The target was a putative bacterial pre-16S rRNA nuclease.

Target sequence: MRWLSIDHGTKKIGLAFSDELEILASPFEVWPQEEERTLDRLARLCREEGVQALCVGLPRHKDGAESATAPAARAFGESLAARTGLPLRFVNEHLSSAEAERLLRERGVKPEKRKLLLDAAAAAVILSELLEDRRAKGIAPAELD

Starting antibody Fv, numbered sequentially along each chain: VH: EVQLVQSGAEVKKPGASVKVSCKASGYEHALAMIYWVRQAPGQGLEWIGEIGAMFLKTNFNEKFKSRATLTVDTSTSTAYLELSSLRSEDTAVYYCARNSMRGYWGQGTLVTVSS VL: DIQMTQSPSSLSASVGDRVTITCKASQNIYKSLAWFQQKPGKAPKGLIRSGSTLLSGVPSRFSGSGSGTDFTLTISSLQPEDFATYYCQQGQRGTMTFGQGTKVEIK

The two are predicted to dock like this:
């Protein structure tokens, strides 16, 4: 399936896509978080890009406990799923921003640009984890579960 | 606005290699998926493959898998297609496209293979 | 691999004509079909996704229909800027495959 992955934040959101075969998980963009306007814009993006499923990260503390911001991320994902009619999956984020920053550094992205790309890279890390879990469970790209 | 600027036209002999570049105009596009498509003169579009820059994963049309190499230099926001063991039938305009073939395309690069 | 066959390979039409282009897949691709427009010397431009979904900025005279193996692109009233080559494309079965193209020429 072609997934849209969202790293939800109060000021910005990070976006990433998979290909339909779930081979690629790639950062797309970082958008301002403008609530209803952002949800409308995302619904249009899903239609135009042929998104088949949604993935939203649930923030976690370093010890693995769910963050106080996870309810907001969950509510945002549910609102988008309602607007699009698309299936929704949550991924427990654990150090996704740290992993994203490490990968950006490893790819030679300059420090100033890493800050601007971090949220999209985090969305791609979240998505990569989902796709790896699906492969490990033997779920085919054409199947939801 | 996103611009994808490709390298200039090239003339090659059979058996040589060519390396086509595709530079994105903004930092936010450095890690996007890049698709590669070609078009022989007077003919239709042919998908070559795709690359994700962050995890360095690729997917190829099987026809090109043994001869095509896709790379990305994220510090310059530039993707590369290298095609080896060139034949006359590889004469084509080569296009890159970002994230979706529906949106942002490069201007194309003519590669001519002749003796 | 999935083969995509377009019909006709070319047609001549006048401004204002209704134009219909068909695309047939060798296997069921459900609704995973896109339509592209290409003018000479230019990169392709997307028109339709998922068989019938019109992309942003594409005029409403363009429409797509079909599912499974048989798909249609329709231009309800041909305009001067619509003289171009049109391609269908699928990405369902592990690779991207284009149709051979349909050239729409001025009569």

All structures and binding effects here were computed, and none was tested by experiment.

From what the model said, heavy-chain M54L likely enhanced binding. In CDR-H2, methionine had rested against target Pro27, Ala100, Leu103, Ala121 and Ala124. Leucine gave up Ala100 and Ala124, reached Leu104 and preserved the backbone hydrogen bond to target Arg107. Its branched, less flexible side chain may have suited this nonpolar patch better. The swap was kept.

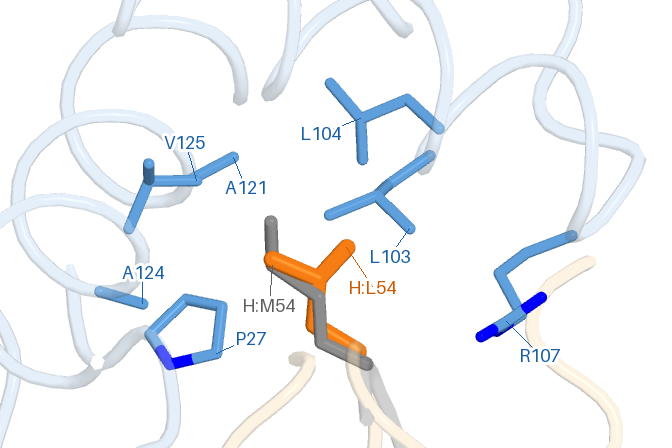
Heavy-chain M54L near target Pro27, Leu103 and Leu104, with the old side chain gray, the new one orange and target residues blue. Throughout, dashed lines are the polar contacts of just the one model drawn; only those that persist from model to model count as bonds in the text.

For the heavy-chain L31F + light-chain G91S variant, predicted affinity rose relative to the best design so far. In CDR-H1, Phe31 retained leucine's contacts with target Pro27 and Leu117 and extended to Leu104, Arg107 and Val109. In CDR-L3, Ser91 brushed target Glu20 and Leu21, where glycine had made no lasting contact. The larger ring plausibly covered more hydrophobic surface, although neither swap was tried alone. Both were carried forward.

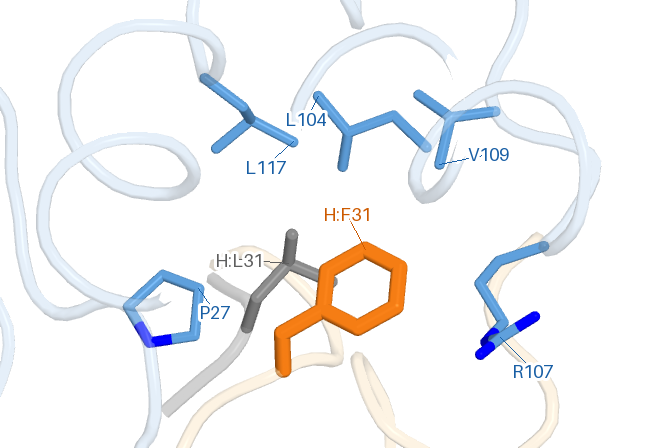
Heavy-chain L31F with target Pro27, Leu104, Arg107, Val109 and Leu117.

The computed affinity of the heavy-chain H29F + R102N variant came out behind the best design so far. His29 in CDR-H1 had touched target Pro27 and Leu117 and hydrogen-bonded to the Phe28 backbone. Phenylalanine, whose ring cannot make that bond, held none of these contacts, and heavy-chain Phe31 left target Leu104, Arg107 and Val109. In CDR-H3, the shorter, neutral Asn102 lost arginine's salt bridge to target Glu20 and its bond to the Glu49 backbone. Either swap could have been responsible, and both were dropped.

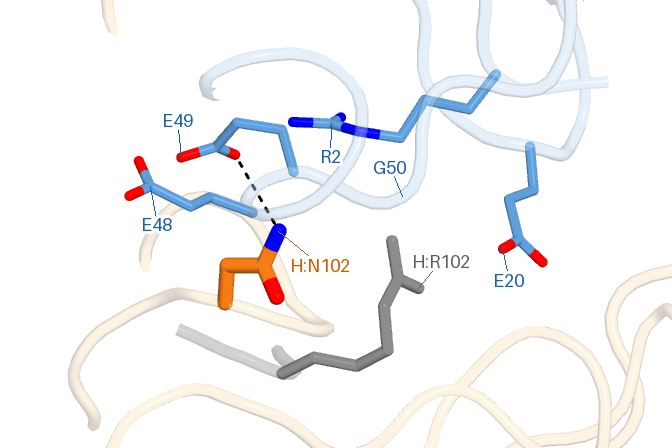
Heavy-chain R102N with target Arg2, Glu20 and Glu49.

Compared with the best design so far, heavy-chain L56M + N59H produced looser predicted binding. Both CDR-H2 positions kept their partners, with Met56 against target Arg107 and His59 against target Ile23. The contacts did not explain the decline, and the pair was discarded.

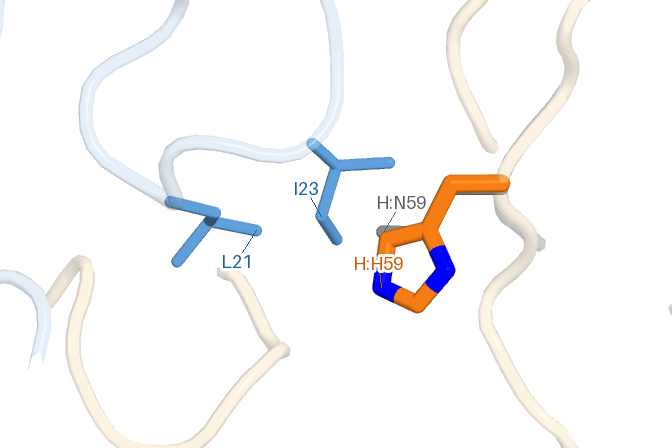
Heavy-chain N59H beside target Leu21 and Ile23.

According to the model, heavy-chain H29L + N99W likely diminished binding. Leu29 lost histidine's contacts, and heavy-chain Phe31 again changed partners. In CDR-H3, Asn99 had hydrogen-bonded to target Arg2 and Glu49 and touched Phe17, whereas tryptophan merely leaned on Arg2. Both swaps traded hydrogen bonds for largely nonpolar side chains, probably a poor exchange here. Neither was kept.

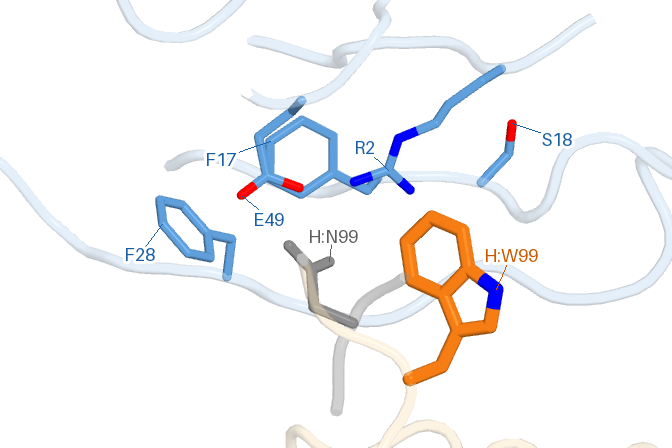
Heavy-chain N99W with target Arg2, Phe17 and Glu49.

For the heavy-chain F55E + N99R variant, modelled affinity fell. Phe55 in CDR-H2 had nestled among target Ala25, Leu103, Ala124, Val125 and Ser128. Glutamate offered only a hydrogen bond to Ser128, and placing a charge beside that greasy surface was probably costly. Heavy-chain Arg99 gained a salt bridge to target Glu20, but lost asparagine's hydrogen bonds and brought positive charge close to target Arg2. The two effects could not be separated, and the variant was set aside.

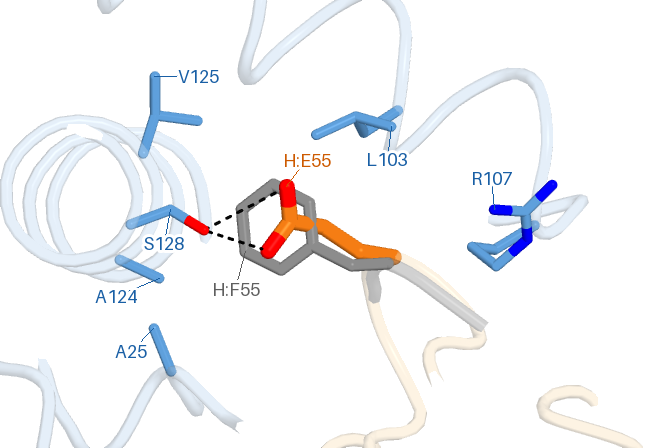
Heavy-chain F55E with target Leu103, Ala124, Val125 and Ser128.

Set against the best design so far, heavy-chain G52Y + light-chain R49S came out behind in predicted affinity. Gly52 in CDR-H2 had only grazed target Leu24 and Ser26. Tyrosine pressed against target Ile23 and Leu24, but heavy-chain Met33 lost touch with target Phe17 and Leu24, suggesting crowding. In the light-chain framework, Ser49 gave up arginine's contact with target Gly50, another possible cost. Both swaps were dropped.

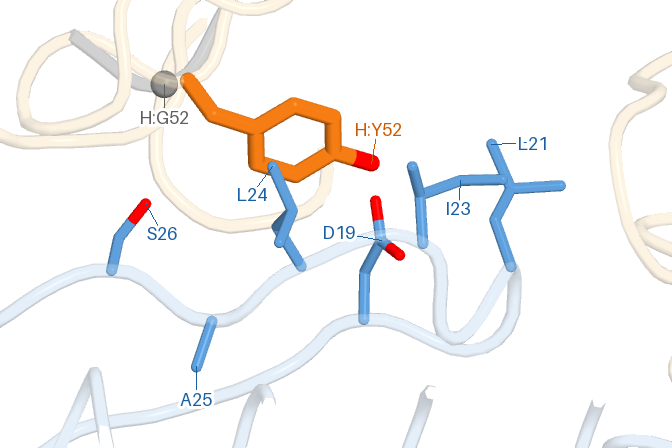
Heavy-chain G52Y with target Ile23, Leu24 and Ser26.

Heavy-chain M33I + light-chain M96Y produced tighter predicted binding than the best design so far. Ile33 in CDR-H1 kept methionine's contacts with target Asp19, Leu24 and Ser26 but no longer reached Phe17 or Ser18. In CDR-L3, Met96 had touched only target Leu21. Tyrosine retained that contact, lay against target Glu20 and hydrogen-bonded to its side chain and backbone. Fuller coverage of this target loop may have helped, though the gain could be credited only to the pair. Both were carried forward.

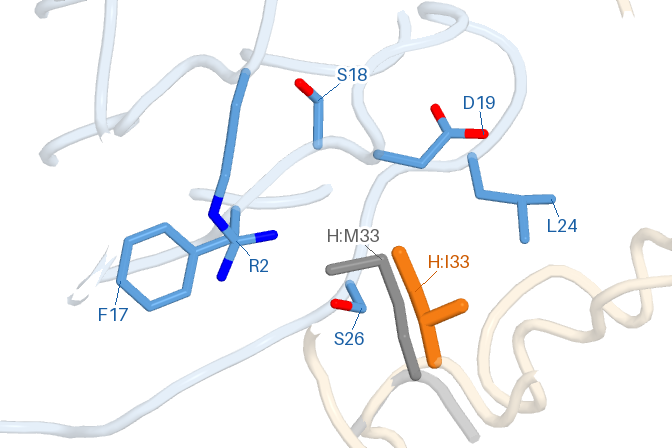
Heavy-chain M33I with target Phe17, Asp19, Leu24 and Ser26.

The model indicated that light-chain S32H + R93S likely had no effect on binding. In CDR-L1, Ser32 had skimmed target Ala142, while histidine hydrogen-bonded to target Gln52. However, light-chain Ser50 lost its own bond to Gln52, so the changes may have cancelled. In CDR-L3, Ser93 brushed target Leu21, replacing an arginine with no stable partner. The variant was not adopted.

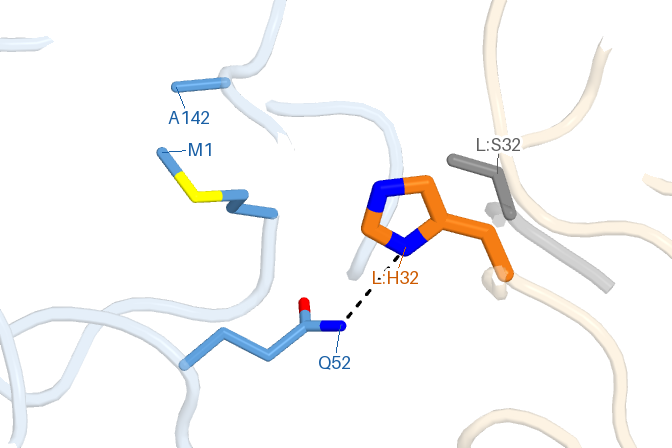
Light-chain S32H with target Met1, Gln52 and Ala142.

For the heavy-chain F55L variant, predicted affinity stayed level. Leucine made only light contact with the patch that phenylalanine had covered. Nearby, heavy-chain Lys57 left target Ile23 and Leu24 and formed a salt bridge with Glu132, perhaps compensating. A smaller hydrophobic side chain thus seemed tolerable, but Phe55 was retained.

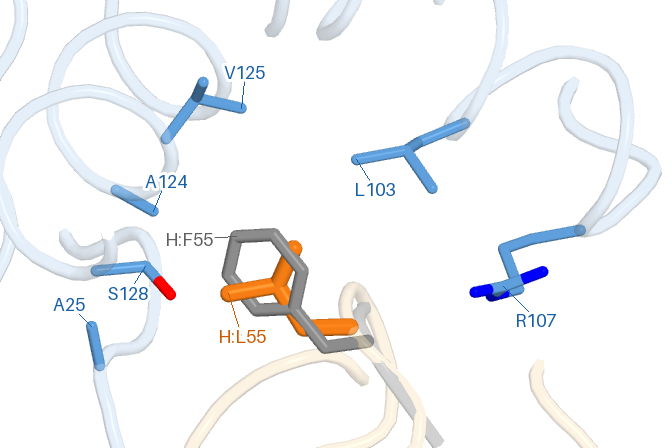
Heavy-chain F55L with target Ala25, Leu103, Ala124 and Ser128.

The computed affinity of heavy-chain S100G + M101Y came out behind the best design so far. In CDR-H3, Tyr101 hydrogen-bonded to target Glu20 and rested against it and Gly50, where methionine had made no lasting contact. Ser100 had grazed target Arg2 and Glu20, and glycine grazed only Arg2. Meanwhile, heavy-chain Asn99 lost its bond to target Glu49. The new contacts apparently did not make up for the disturbance to the loop, and the pair was discarded.

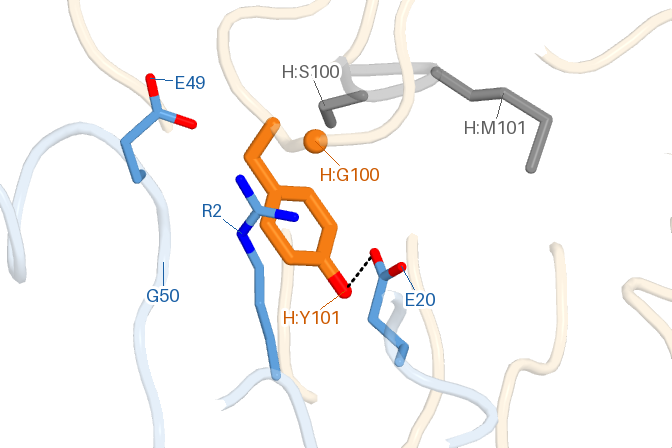
Heavy-chain S100G + M101Y near target Arg2, Glu20, Glu49 and Gly50, with the old binder overlaid on the new pose.

Compared with the best design so far, heavy-chain G52A + light-chain T95L produced equivalent predicted binding. Alanine's methyl group firmed up glycine's faint contact with target Leu24. In CDR-L3, Leu95 only skimmed target Leu21, as threonine had. There seemed to be room for these modest changes but no reward, and neither was kept.

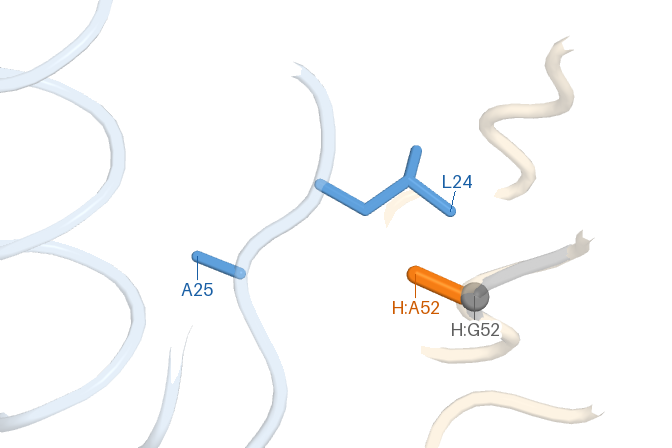
Heavy-chain G52A beside target Leu24 and Ala25.

By the model's estimate, heavy-chain S100G alone likely weakened binding. Both serine and glycine touched the target only lightly, but their neighbours changed: heavy-chain Asn99 lost its hydrogen bond to target Glu49, and heavy-chain Arg102 its salt bridge to target Glu20. Glycine allows more backbone freedom, so serine may have been holding CDR-H3 in a useful shape. This could also explain the result with S100G + M101Y. Serine stayed.

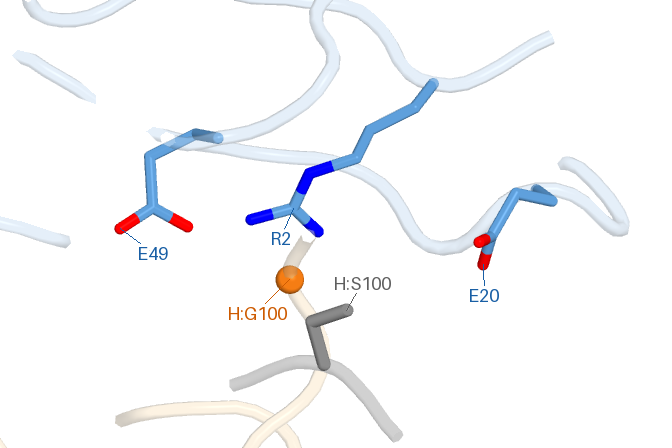
Heavy-chain S100G with target Arg2, Glu20 and Glu49.

For the heavy-chain F55L + light-chain Y96F variant, expected affinity stayed level with the best design so far. Heavy-chain Leu55 again sat loosely on its patch. Light-chain Phe96 lost tyrosine's hydrogen bonds but still lay against target Glu20 and Leu21. Since F55L alone had also been neutral, the tyrosine hydroxyl appeared dispensable. The variant was not adopted.

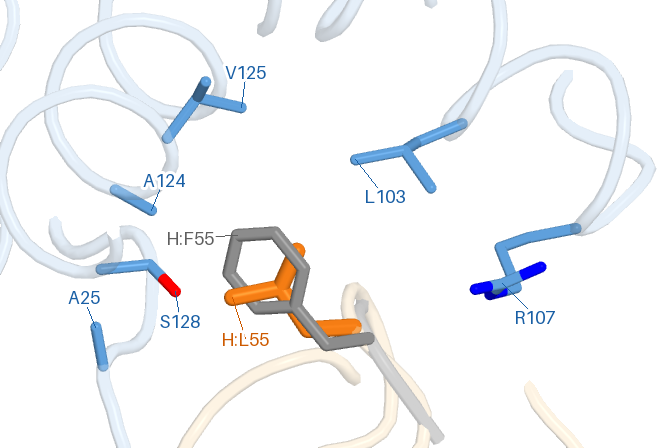
Heavy-chain F55L with target Leu103, Arg107, Val125 and Ser128.

The predicted affinity of heavy-chain H29F + N99G trailed that of the best design so far. Neither new residue held a lasting contact, so histidine's bond to the target Phe28 backbone and asparagine's bonds to target Arg2 and Glu49 disappeared. Heavy-chain Phe31 left target Leu104, Arg107 and Val109, as in every variant that replaced His29, suggesting that the histidine helped position that ring. Both swaps were dropped.

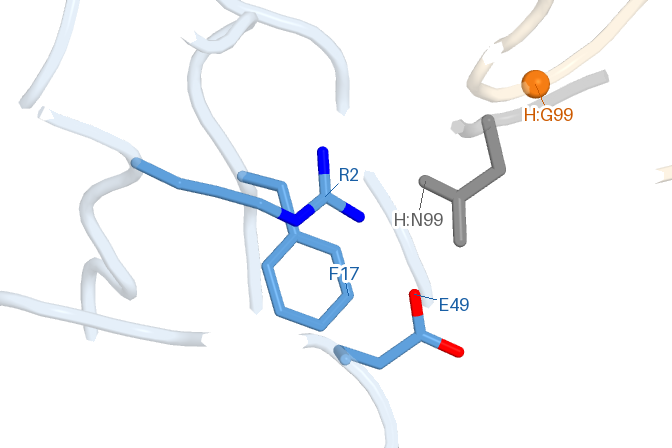
Heavy-chain N99G with target Arg2, Phe17 and Glu49.

The best design overall combined heavy-chain L31F + M33I + M54L with light-chain G91S + M96Y. It was predicted to bind far better than the starting antibody, with a confidently modelled interface.

Final sequence: VH: EVQLVQSGAEVKKPGASVKVSCKASGYEHAFAIIYWVRQAPGQGLEWIGEIGALFLKTNFNEKFKSRATLTVDTSTSTAYLELSSLRSEDTAVYYCARNSMRGYWGQGTLVTVSS VL: DIQMTQSPSSLSASVGDRVTITCKASQNIYKSLAWFQQKPGKAPKGLIRSGSTLLSGVPSRFSGSGSGTDFTLTISSLQPEDFATYYCQQSQRGTYTFGQGTKVEIK

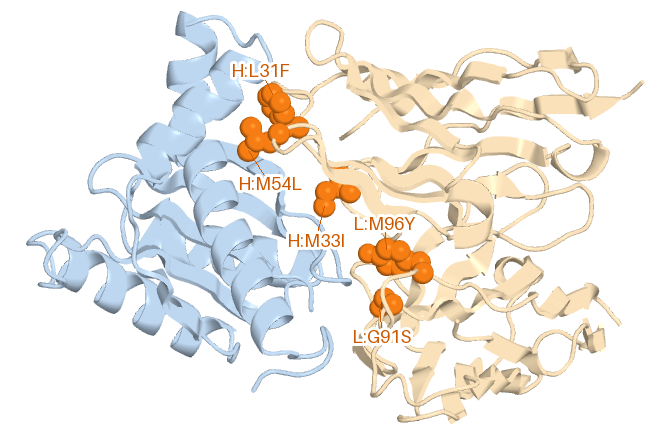
The final complex, with the target pale blue, the binder pale orange and side chains that differ from the start as orange spheres.

The predictions favored hydrophobic side chains against the target surface around Pro27, Leu103, Leu104, Leu117 and Ala124. On the heavy chain, that meant phenylalanine at 31, leucine at 54 and either phenylalanine or leucine at 55. Along target Asp19 to Ser26, they favored heavy-chain Ile33 together with an aromatic ring at light-chain 96, with the small light-chain Ser91 alongside. Polar partners suited the other sites: heavy-chain His29 for the target Phe28 backbone, and heavy-chain Asn99 and Arg102, apparently supported by Ser100, for target Arg2, Glu20 and Glu49.

The clearest swap to avoid was glycine at heavy-chain 100. With less certainty, because the swaps came in pairs, the predictions also disfavored charge at heavy-chain 55, bulk at heavy-chain 52, and replacement of heavy-chain His29, Asn99 or Arg102.